Fitting a nanobody to the helices of an HPt domain

A protein surface that mixes hydrophobic and charged side chains poses a chemical problem. Covering the hydrophobic groups is favorable, but it can also strip water from neighboring charges, which then need new partners. The site considered here, on an HPt domain-containing protein from Alphaproteobacteria, was such a surface, with leucines and valines set among acidic and basic residues along its helices.

The target sequence was: MIEAQMKMPGLERIRARFMDMLVERLNEIDRLCDPAVSGLSPRDALEQVQMILHKIAGTAGTLGLNVLGDTARTGENTIIAFLGSGAPPKEKVYRSVADFILLAEETLDAEKR

The starting binder, a nanobody, was: QVQLVESGGALVQPGGSLRLSCAASGFTSKYNSMRWYRQAPGKEREWVATIISRGGIIAYEDSVKGRFTISRDDARNTVYLQMNSLKPEDTAVYYCAKSYGDDEGGELYTSWGQGTQVTVSS

Predicted structure:
Amino acid sequence: MIEAQMKMPGLERIRARFMDMLVERLNEIDRLCDPAVSGLSPRDALEQVQMILHKIAGTAGTLGLNVLGDTARTGENTIIAFLGSGAPPKEKVYRSVADFILLAEETLDAEKR
Amino acid sequence: QVQLVESGGALVQPGGSLRLSCAASGFTSKYNSMRWYRQAPGKEREWVATIISRGGIIAYEDSVKGRFTISRDDARNTVYLQMNSLKPEDTAVYYCAKSYGDDEGGELYTSWGQGTQVTVSS
């Protein structure tokens, strides 16, 4: 994704802090999704992942990271649907979370360049 | 540019095994999440398997579940696909890539390599 032009003073610092927070959120999702580490049921883990994705979806767009935000929202909505009705299947839910993680990793790698 | 190089493809008999490798270069040392895809002659590229971070999320396409195992070696910055109980239907060029989107494949953010040919034939 093309990096957005920031015109406001201090916005680069806000962006940098978002990137640091994104690293921590990715590590948190990874721990939550590994039951040997989290000790959580899949349902409880996904509830917490959903909350993380919600917050990222709400903030990424304000920093010009629209695709990242949209992907987080897709993951969030897929989890909500699964927890509510049991569809889509859990495997598809994990794939949508993986989509977000892969895009976030690419976003972080691009930021370092 | 991130570069991904696939290797390990071969001609094998049905029921055989292969291990594919995906070596990554041209990026930071934190590049450890990956997807495997395959493309059979005359068909669209399809997703096969995904591994995220330290392996907290691993997922497989239904037809390879129980037969294929994805893993990684962080020291070598390499992701593996162990393929057991191979069938003629697994014949394809296999690719590793970074991508996102729905299950229809990695059409969004992927730099595709040359792939590695797996042929399962008597």

All structures and outcomes here came from a structural model, so they are plausible predictions that no measurement has checked. Residues are numbered sequentially along each chain, without an antibody numbering scheme.

At the start, all three binding loops reached the target. In CDR1, the binder's Ser33 hydrogen-bonded to target Glu105, and its Arg35 formed a salt bridge with target Asp99. CDR2 laid Ile52 and Ile57 on a hydrophobic patch, while CDR3 brought Tyr100 and Tyr109 against target Leu103. Each mutant carried two edits to the binder and was compared with the parent sequence, meaning the best design up to that point.

The mutant with I57V and Y109R was less likely to bind, by the model. Binder Ile57 had rested on target Cys33 and Val97, and binder Tyr109 on target Leu103 and Glu106. Valine is a carbon shorter than isoleucine, and arginine replaces a flat ring with a flexible, charged chain, so either edit may have cost packing. The mutant could not be placed reliably on the target.

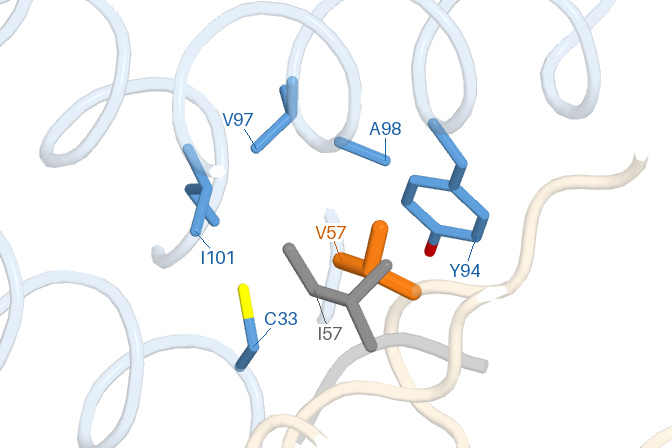
The I57V edit is shown with the old side chain in gray, the new one in orange and target residues, including Cys33, Tyr94 and Val97, in blue. Throughout, dashed lines are the polar contacts of just the one model drawn; the description keeps to bonds found in a majority of the models.

S33M with R54K lowered the predicted likelihood of binding. The binder's small Ser33 had touched target Leu102 while bonding to target Glu105, and methionine would add bulk there without a hydroxyl. In CDR2, Arg54 had only grazed target Dsp30's position, and lysine kept its charge. The serine edit looked the more disruptive, but no trustworthy structure was available to confirm this.

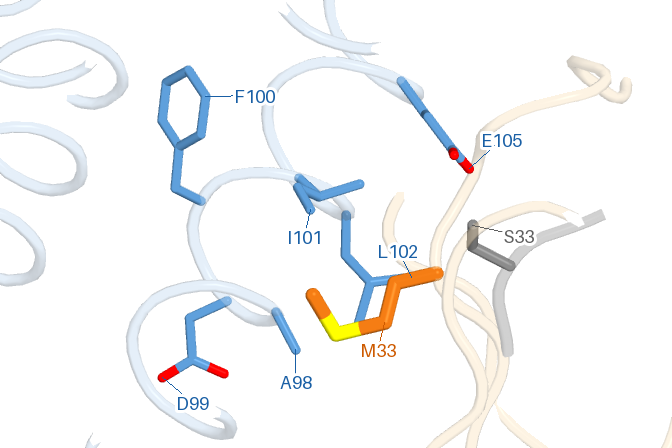
S33M is overlaid on the parent's pose beside target Leu102 and Glu105.

Pairing S33D with Y109F made binding less likely in the model. Aspartate would put a negative charge where binder Ser33 had bonded to the acidic target Glu105, which suggested repulsion. Phenylalanine kept the ring that had lain on target Leu103 and Glu106 but dropped its hydroxyl. The new contacts remained uncertain.

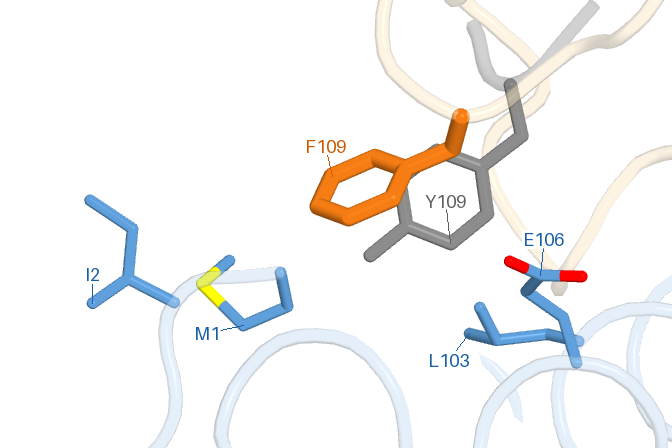
Y109F is overlaid on the parent's pose near target Leu103 and Glu106.

With Y31N and S53Y, the nanobody was computed to be less likely to bind. Tyr31 in CDR1 had only brushed target Asp109, whereas Ser53 in CDR2 had sat against target Asp30. A tyrosine may have been too large for the serine's space, although the model gave no dependable arrangement in which to check.

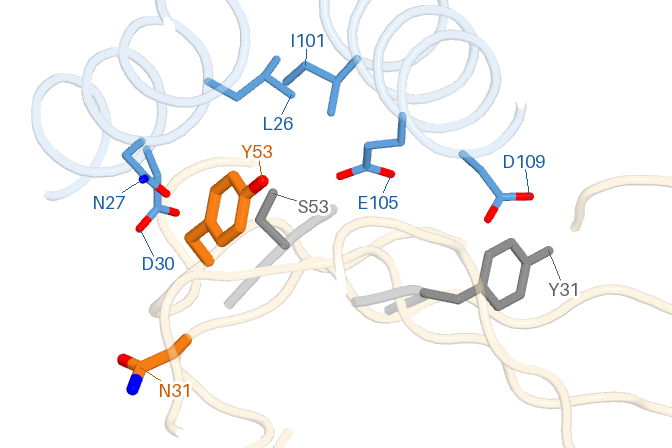
S53Y and Y31N appear with target Asp30, Glu105 and Asp109.

N32F and G56A gave a mutant that the model judged less likely to bind. Binder Asn32 had been at the fringe of target Glu105, and the backbone of binder Gly56 had hydrogen-bonded to target Asp30. Glycine permits backbone angles that other residues resist, so even alanine might have strained CDR2. Without a reliable complex, this stayed a guess.

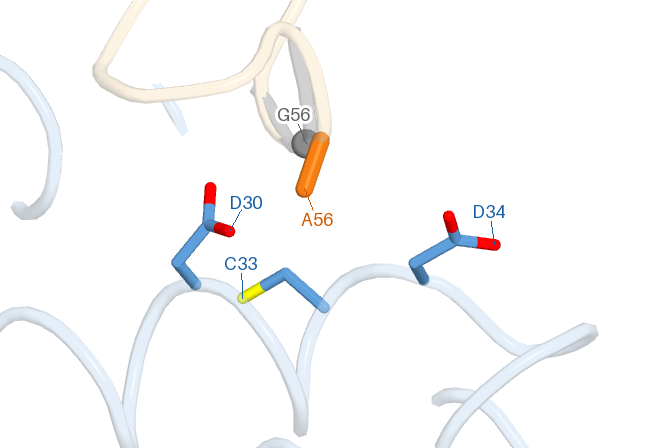
G56A is drawn beside target Asp30, Cys33 and Asp34.

The combination of I57K and K98N reduced the modelled chance of binding. Lysine at binder position 57 would bring a charge onto the nonpolar target Cys33 and Val97. In CDR3, asparagine could not reproduce the salt bridges from Lys98 to target Glu105 and Asp109. Both costs were plausible, though the mutant's position was unresolved.

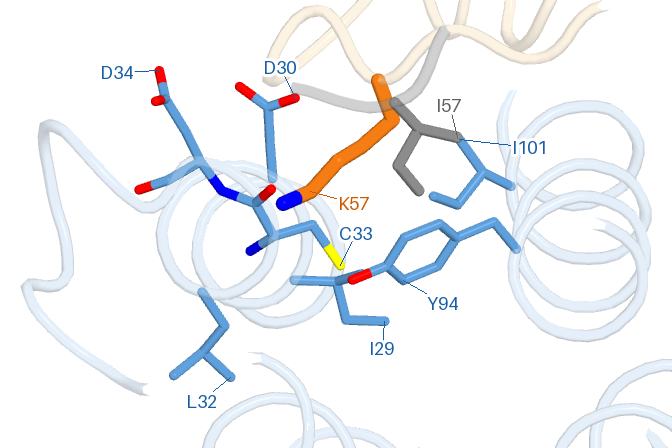
I57K is superimposed on the parent's pose near target Cys33, Tyr94 and Ile101.

For M34I with Y100F, binding was predicted to be less likely. Binder Met34 had scarcely reached target Leu102, while binder Tyr100 had lain against target Val67, Asp99 and Leu103. Both edits were conservative, yet no convincing complex emerged, and the earlier contacts did not explain why.

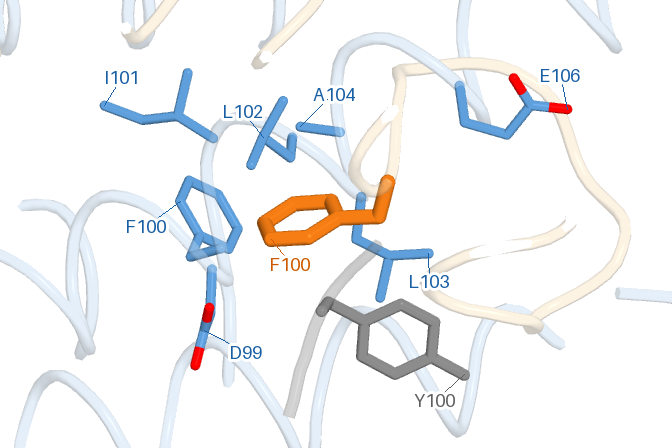
Y100F is superimposed on the parent's pose beside target Asp99, Leu102 and Leu103.

The mutant with I57L and D103S was far more likely to bind, by the model. Binder Leu57 kept the contacts with target Cys33 and Val97 and added target Tyr94. In CDR3, Asp103 gave up salt bridges to target Lys92 and Arg95, and the serine found no steady partner. Elsewhere, binder Ser29, Tyr31 and Ala59 gained contacts with target Asp109, Leu108 and Tyr94, respectively, while binder Ile52 left target Leu102 and binder Lys98 lost its bridge to target Asp109.

Leucine branches farther from the backbone than isoleucine and may have fitted the patch better. Shedding a negative charge near an acid-rich helix may also have outweighed the lost bridges. Neither edit could be credited alone, and both were carried into the new parent sequence.

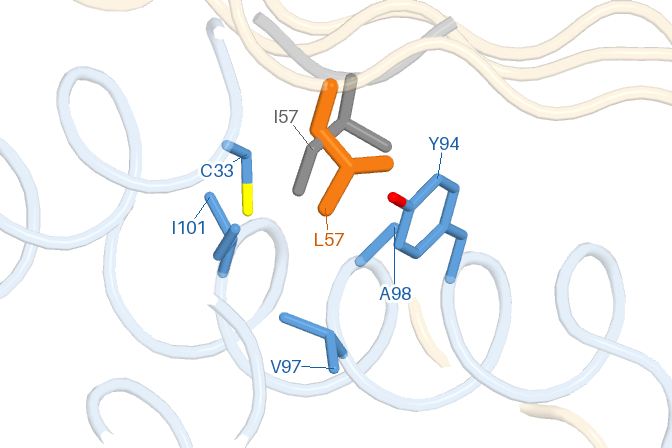
I57L is shown among target Cys33, Tyr94 and Val97.

R54S together with the reversal L57I left the nanobody far less likely to bind in the prediction. Binder Arg54 had by now settled against target Asp30, a contact that serine did not keep. Binder Ile57 still met target Cys33, Tyr94 and Val97, so reaching the tyrosine was not unique to leucine. The nanobody also shifted, separating its Gly56 from target Asp30, its Ala59 from target Tyr94 and its Tyr100 from target Leu102. These scattered losses probably contributed.

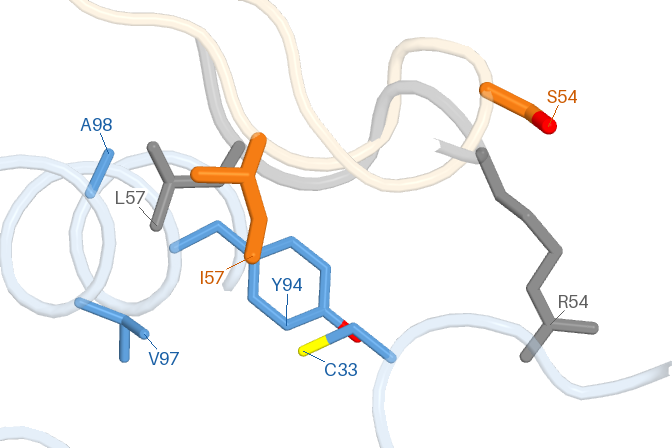
L57I and R54S are shown with target Cys33, Tyr94 and Val97, the parent overlaid on the mutant's pose.

K30G with E104Y raised the predicted likelihood of binding. In CDR1, Lys30 had sat close to another positive charge, target Lys112. Glycine made no steady contact, but the neighboring binder Thr28 and Ser29 gained hydrogen bonds to target Asp109. In CDR3, Glu104 had lacked a stable partner, and tyrosine only skimmed target Thr74. Relief of repulsion, a more flexible CDR1 or the removal of another acid could each have helped. Both edits joined the parent sequence.

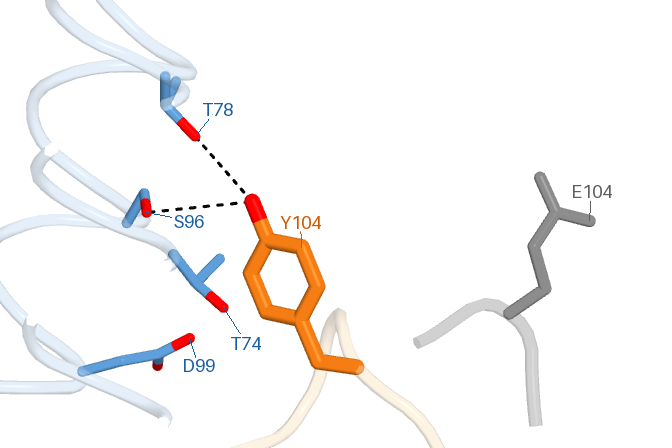
E104Y is shown near target Thr74 and Asp99, the parent overlaid on the mutant's pose.

After F27V and S29I, the model found binding far less likely. Binder Phe27 had made only a glancing contact with target Asp109, but binder Ser29 had nestled against that residue and bonded to it through the backbone. Valine and isoleucine both branch close to the backbone and may have distorted this stretch of CDR1. The mutant had no well-defined placement.

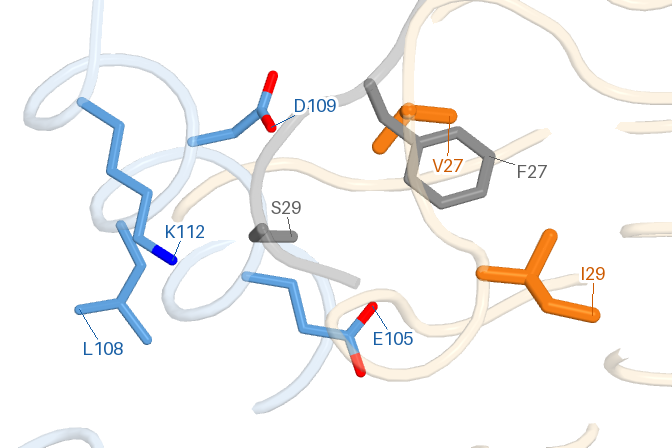
S29I and F27V are laid onto the parent's pose near target Leu108, Asp109 and Lys112.

A mutant carrying G56N and Y100W came out less likely to bind in the model. Binder Asn56 pressed on target Cys33 and Asp34, which glycine had hardly touched. Binder Trp100 kept target Leu102 and Leu103 and reached target Val67, but gave up the tyrosine's contacts with target Asp99 and Glu106. Binder Arg35 also stopped packing against target Asp99, and binder Thr110 lost its hydrogen bond to target Glu106. The added bulk apparently did not repay these losses.

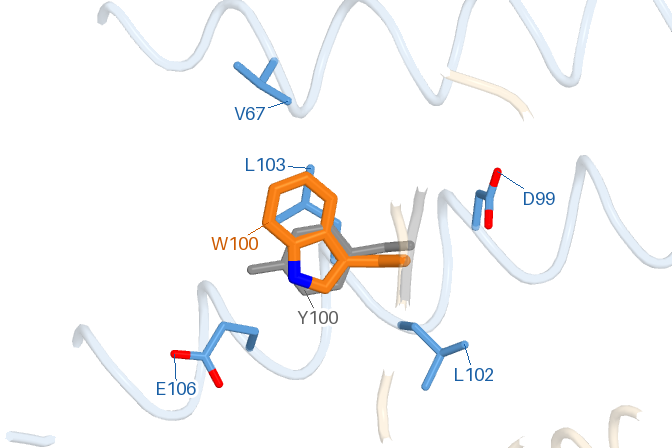
Y100W appears among target Val67, Asp99, Leu102, Leu103 and Glu106.

N32Y and G56R made predicted binding far less likely. Binder Asn32 had lightly touched target Glu105, and binder Gly56 had skirted target Asp30, Cys33 and Asp34. Arginine might seem suited to those acids, but the model could not settle on a complex. As with N32F and G56A, larger residues may have upset the shape of either loop.

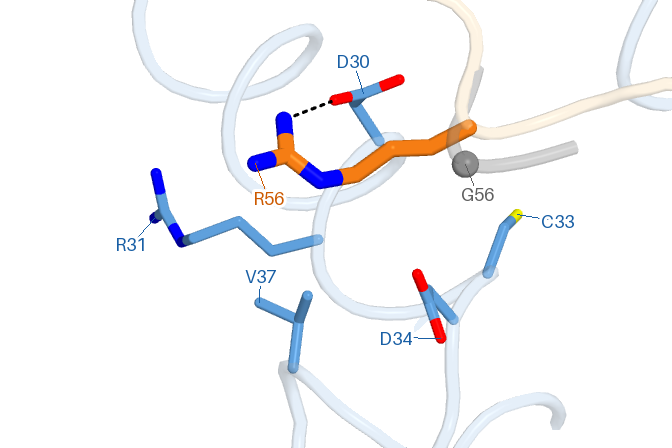
G56R is drawn near target Asp30, Cys33 and Asp34.

Combining R54S with S99P produced a design far less likely to bind, according to the model. Serine at binder position 54 again lost target Asp30. In CDR3, Ser99 had been at the edge of target Asp99 and Leu102, whereas proline lay against target Glu105 in a different binding arrangement. Its rigid backbone may have redirected the loop, though the lost arginine could also have been responsible.

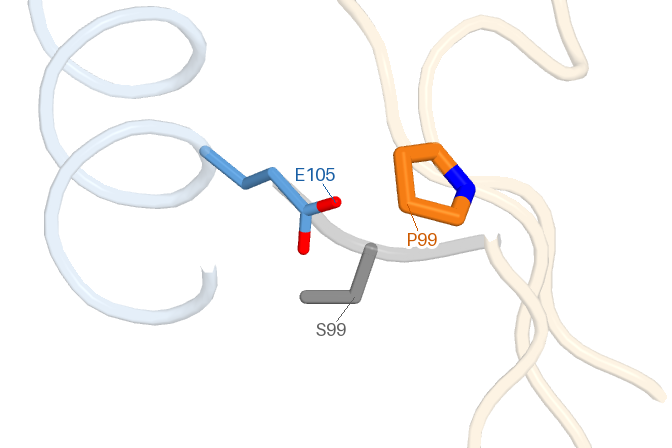
S99P is shown with target Glu105, the parent laid onto the mutant's pose.

With I52P and S103D, the computed chance of binding fell sharply. Binder Ile52 had covered target Ala98 and Ile101, and proline would alter both that packing and the CDR2 backbone. Binder Ser103 had been just within reach of target Asp99, so restoring aspartate risked repulsion. No reliable structure separated these possibilities.

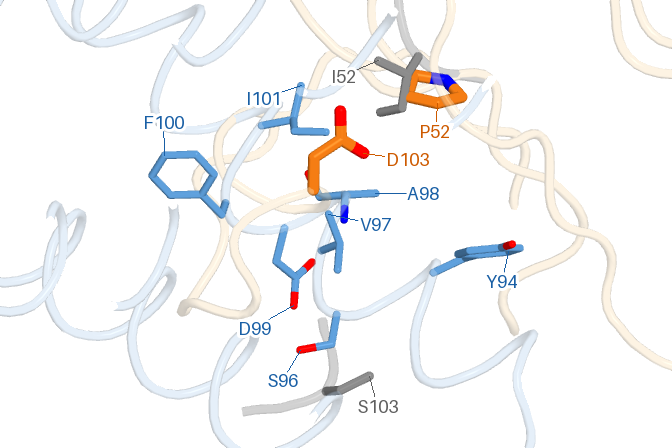
I52P and S103D are overlaid on the parent's pose with target Ala98, Asp99 and Ile101.

The S53G and L57I mutant was less likely to bind, by the model. Binder position 53 still grazed target Asp30 and Glu105, and position 57 still covered target Cys33, Tyr94 and Val97, so the local contacts explained little. Farther away, binder Ile52 gained target Leu102, but binder Arg35 lost packing with target Ala98 and Asp99, and binder Thr110 lost its bond to target Glu106. The edits may have subtly changed how the nanobody sat.

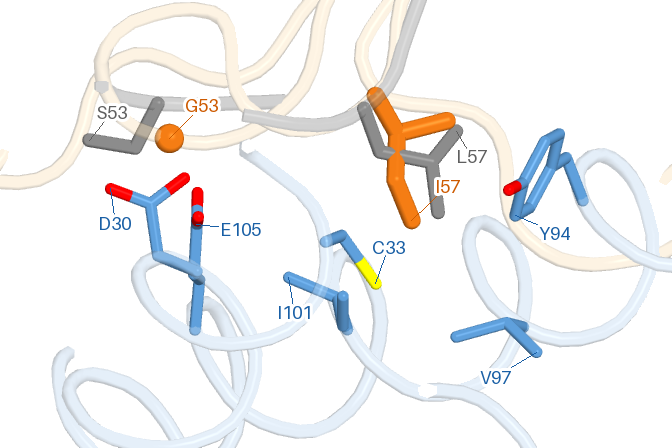
L57I and S53G appear with target Asp30, Cys33, Tyr94 and Val97.

Y100L alongside S103D made binding far less likely in the prediction. Binder Leu100 retained target Asp99, Leu102 and Leu103 but did not reach target Glu106. Binder Asp103 now lay close to the like charge of target Asp99. Binder Arg35 lost its packing on target Ala98 and Asp99 and its bond to the backbone of target Arg95, ending up near that arginine's positive charge. These unfavorable pairings may have outweighed the contacts gained by binder Ser53 and Leu57.

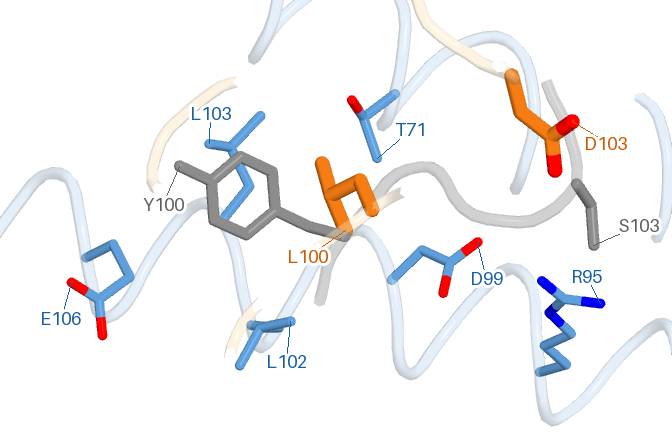
Y100L and S103D are drawn with target Arg95, Asp99, Leu103 and Glu106.

The model rated S29R with Y100E far less likely to bind. Arginine could in principle pair with target Asp109, but its bulk may have disturbed the close backbone contact made by binder Ser29. Glutamate at binder position 100 would replace a ring lying on target Leu102 and Leu103 with a negative charge between target Asp99 and Glu106. The resulting geometry was too uncertain to interpret.

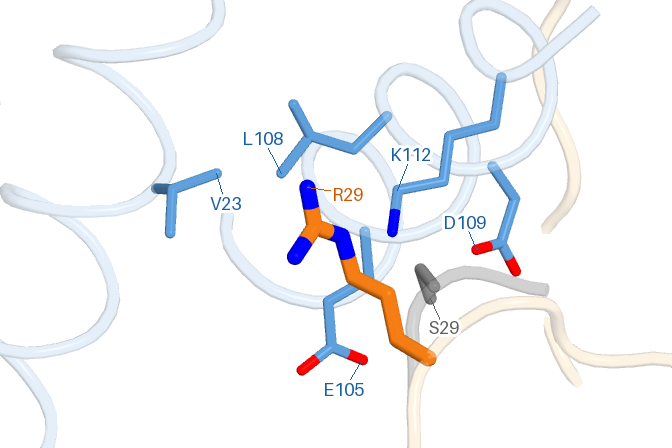
S29R is superimposed on the parent's pose near target Leu108, Asp109 and Lys112.

S29Q and I58V lowered the modelled likelihood of binding. Binder Gln29 leaned on target Leu108 in place of the serine's hold on target Asp109. Binder position 58 was peripheral, brushing target Glu91 and Tyr94 as isoleucine and only the latter as valine. Binder Lys98 gained a salt bridge to target Glu105, but this seemingly did not offset the change in CDR1 and the reduced packing of binder Arg35 and Leu57.

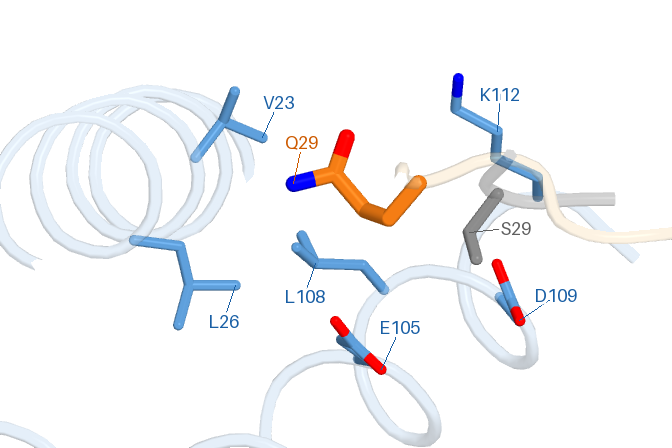
S29Q is shown beside target Glu105, Leu108 and Asp109.

The best design overall carried K30G, I57L, D103S and E104Y. By the model, it was far more likely to bind than the start, although its interface was predicted with only moderate confidence.

Its sequence was: QVQLVESGGALVQPGGSLRLSCAASGFTSGYNSMRWYRQAPGKEREWVATIISRGGLIAYEDSVKGRFTISRDDARNTVYLQMNSLKPEDTAVYYCAKSYGDSYGGELYTSWGQGTQVTVSS

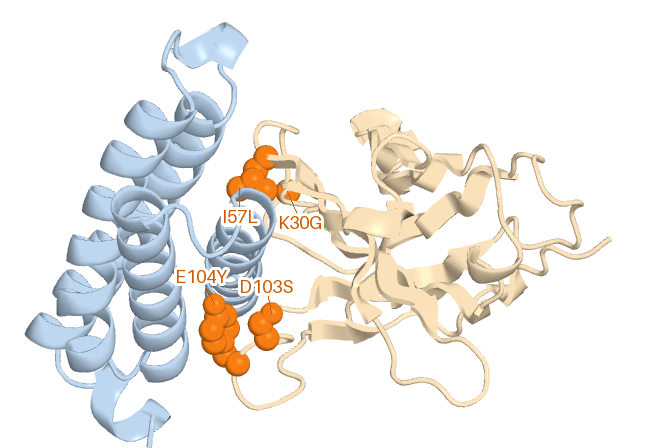
The whole final complex is shown with the target in pale blue, the binder in pale orange and the side chains that differ from the start as orange spheres.

The predictions favored a binder that covered this target's hydrophobic residues with closely fitting side chains. Binder Ile52 lay on target Ala98 and Ile101, binder Leu57 on target Cys33, Tyr94 and Val97, and binder Tyr100 across target Leu102, Leu103 and their acidic neighbors. Mutants with any other tested residue at position 100 fared worse, which was consistent with a preference for tyrosine's partly polar ring.

Around this packing, the predictions favored polar partners for the target's acids. The binder's small Thr28 and Ser29 bonded to target Asp109, its Ser33 to target Glu105 and its Thr110 to target Glu106. Binder Arg35 and framework Lys65 formed salt bridges with target Asp99 and Glu91, respectively, and binder Arg54 rested on target Asp30. The binder's Trp47 and Asp102 met target Arg95.

Because edits came in pairs, each single-position preference remained an inference. Within that limit, the predictions favored avoiding a positive charge at binder position 30, near target Lys112, and a negative one at binder position 103, near target Asp99. They also favored keeping binder positions 29, 33 and 56 small, leaving proline out of positions 52 and 99, and giving position 57 an uncharged, hydrophobic side chain, preferably leucine.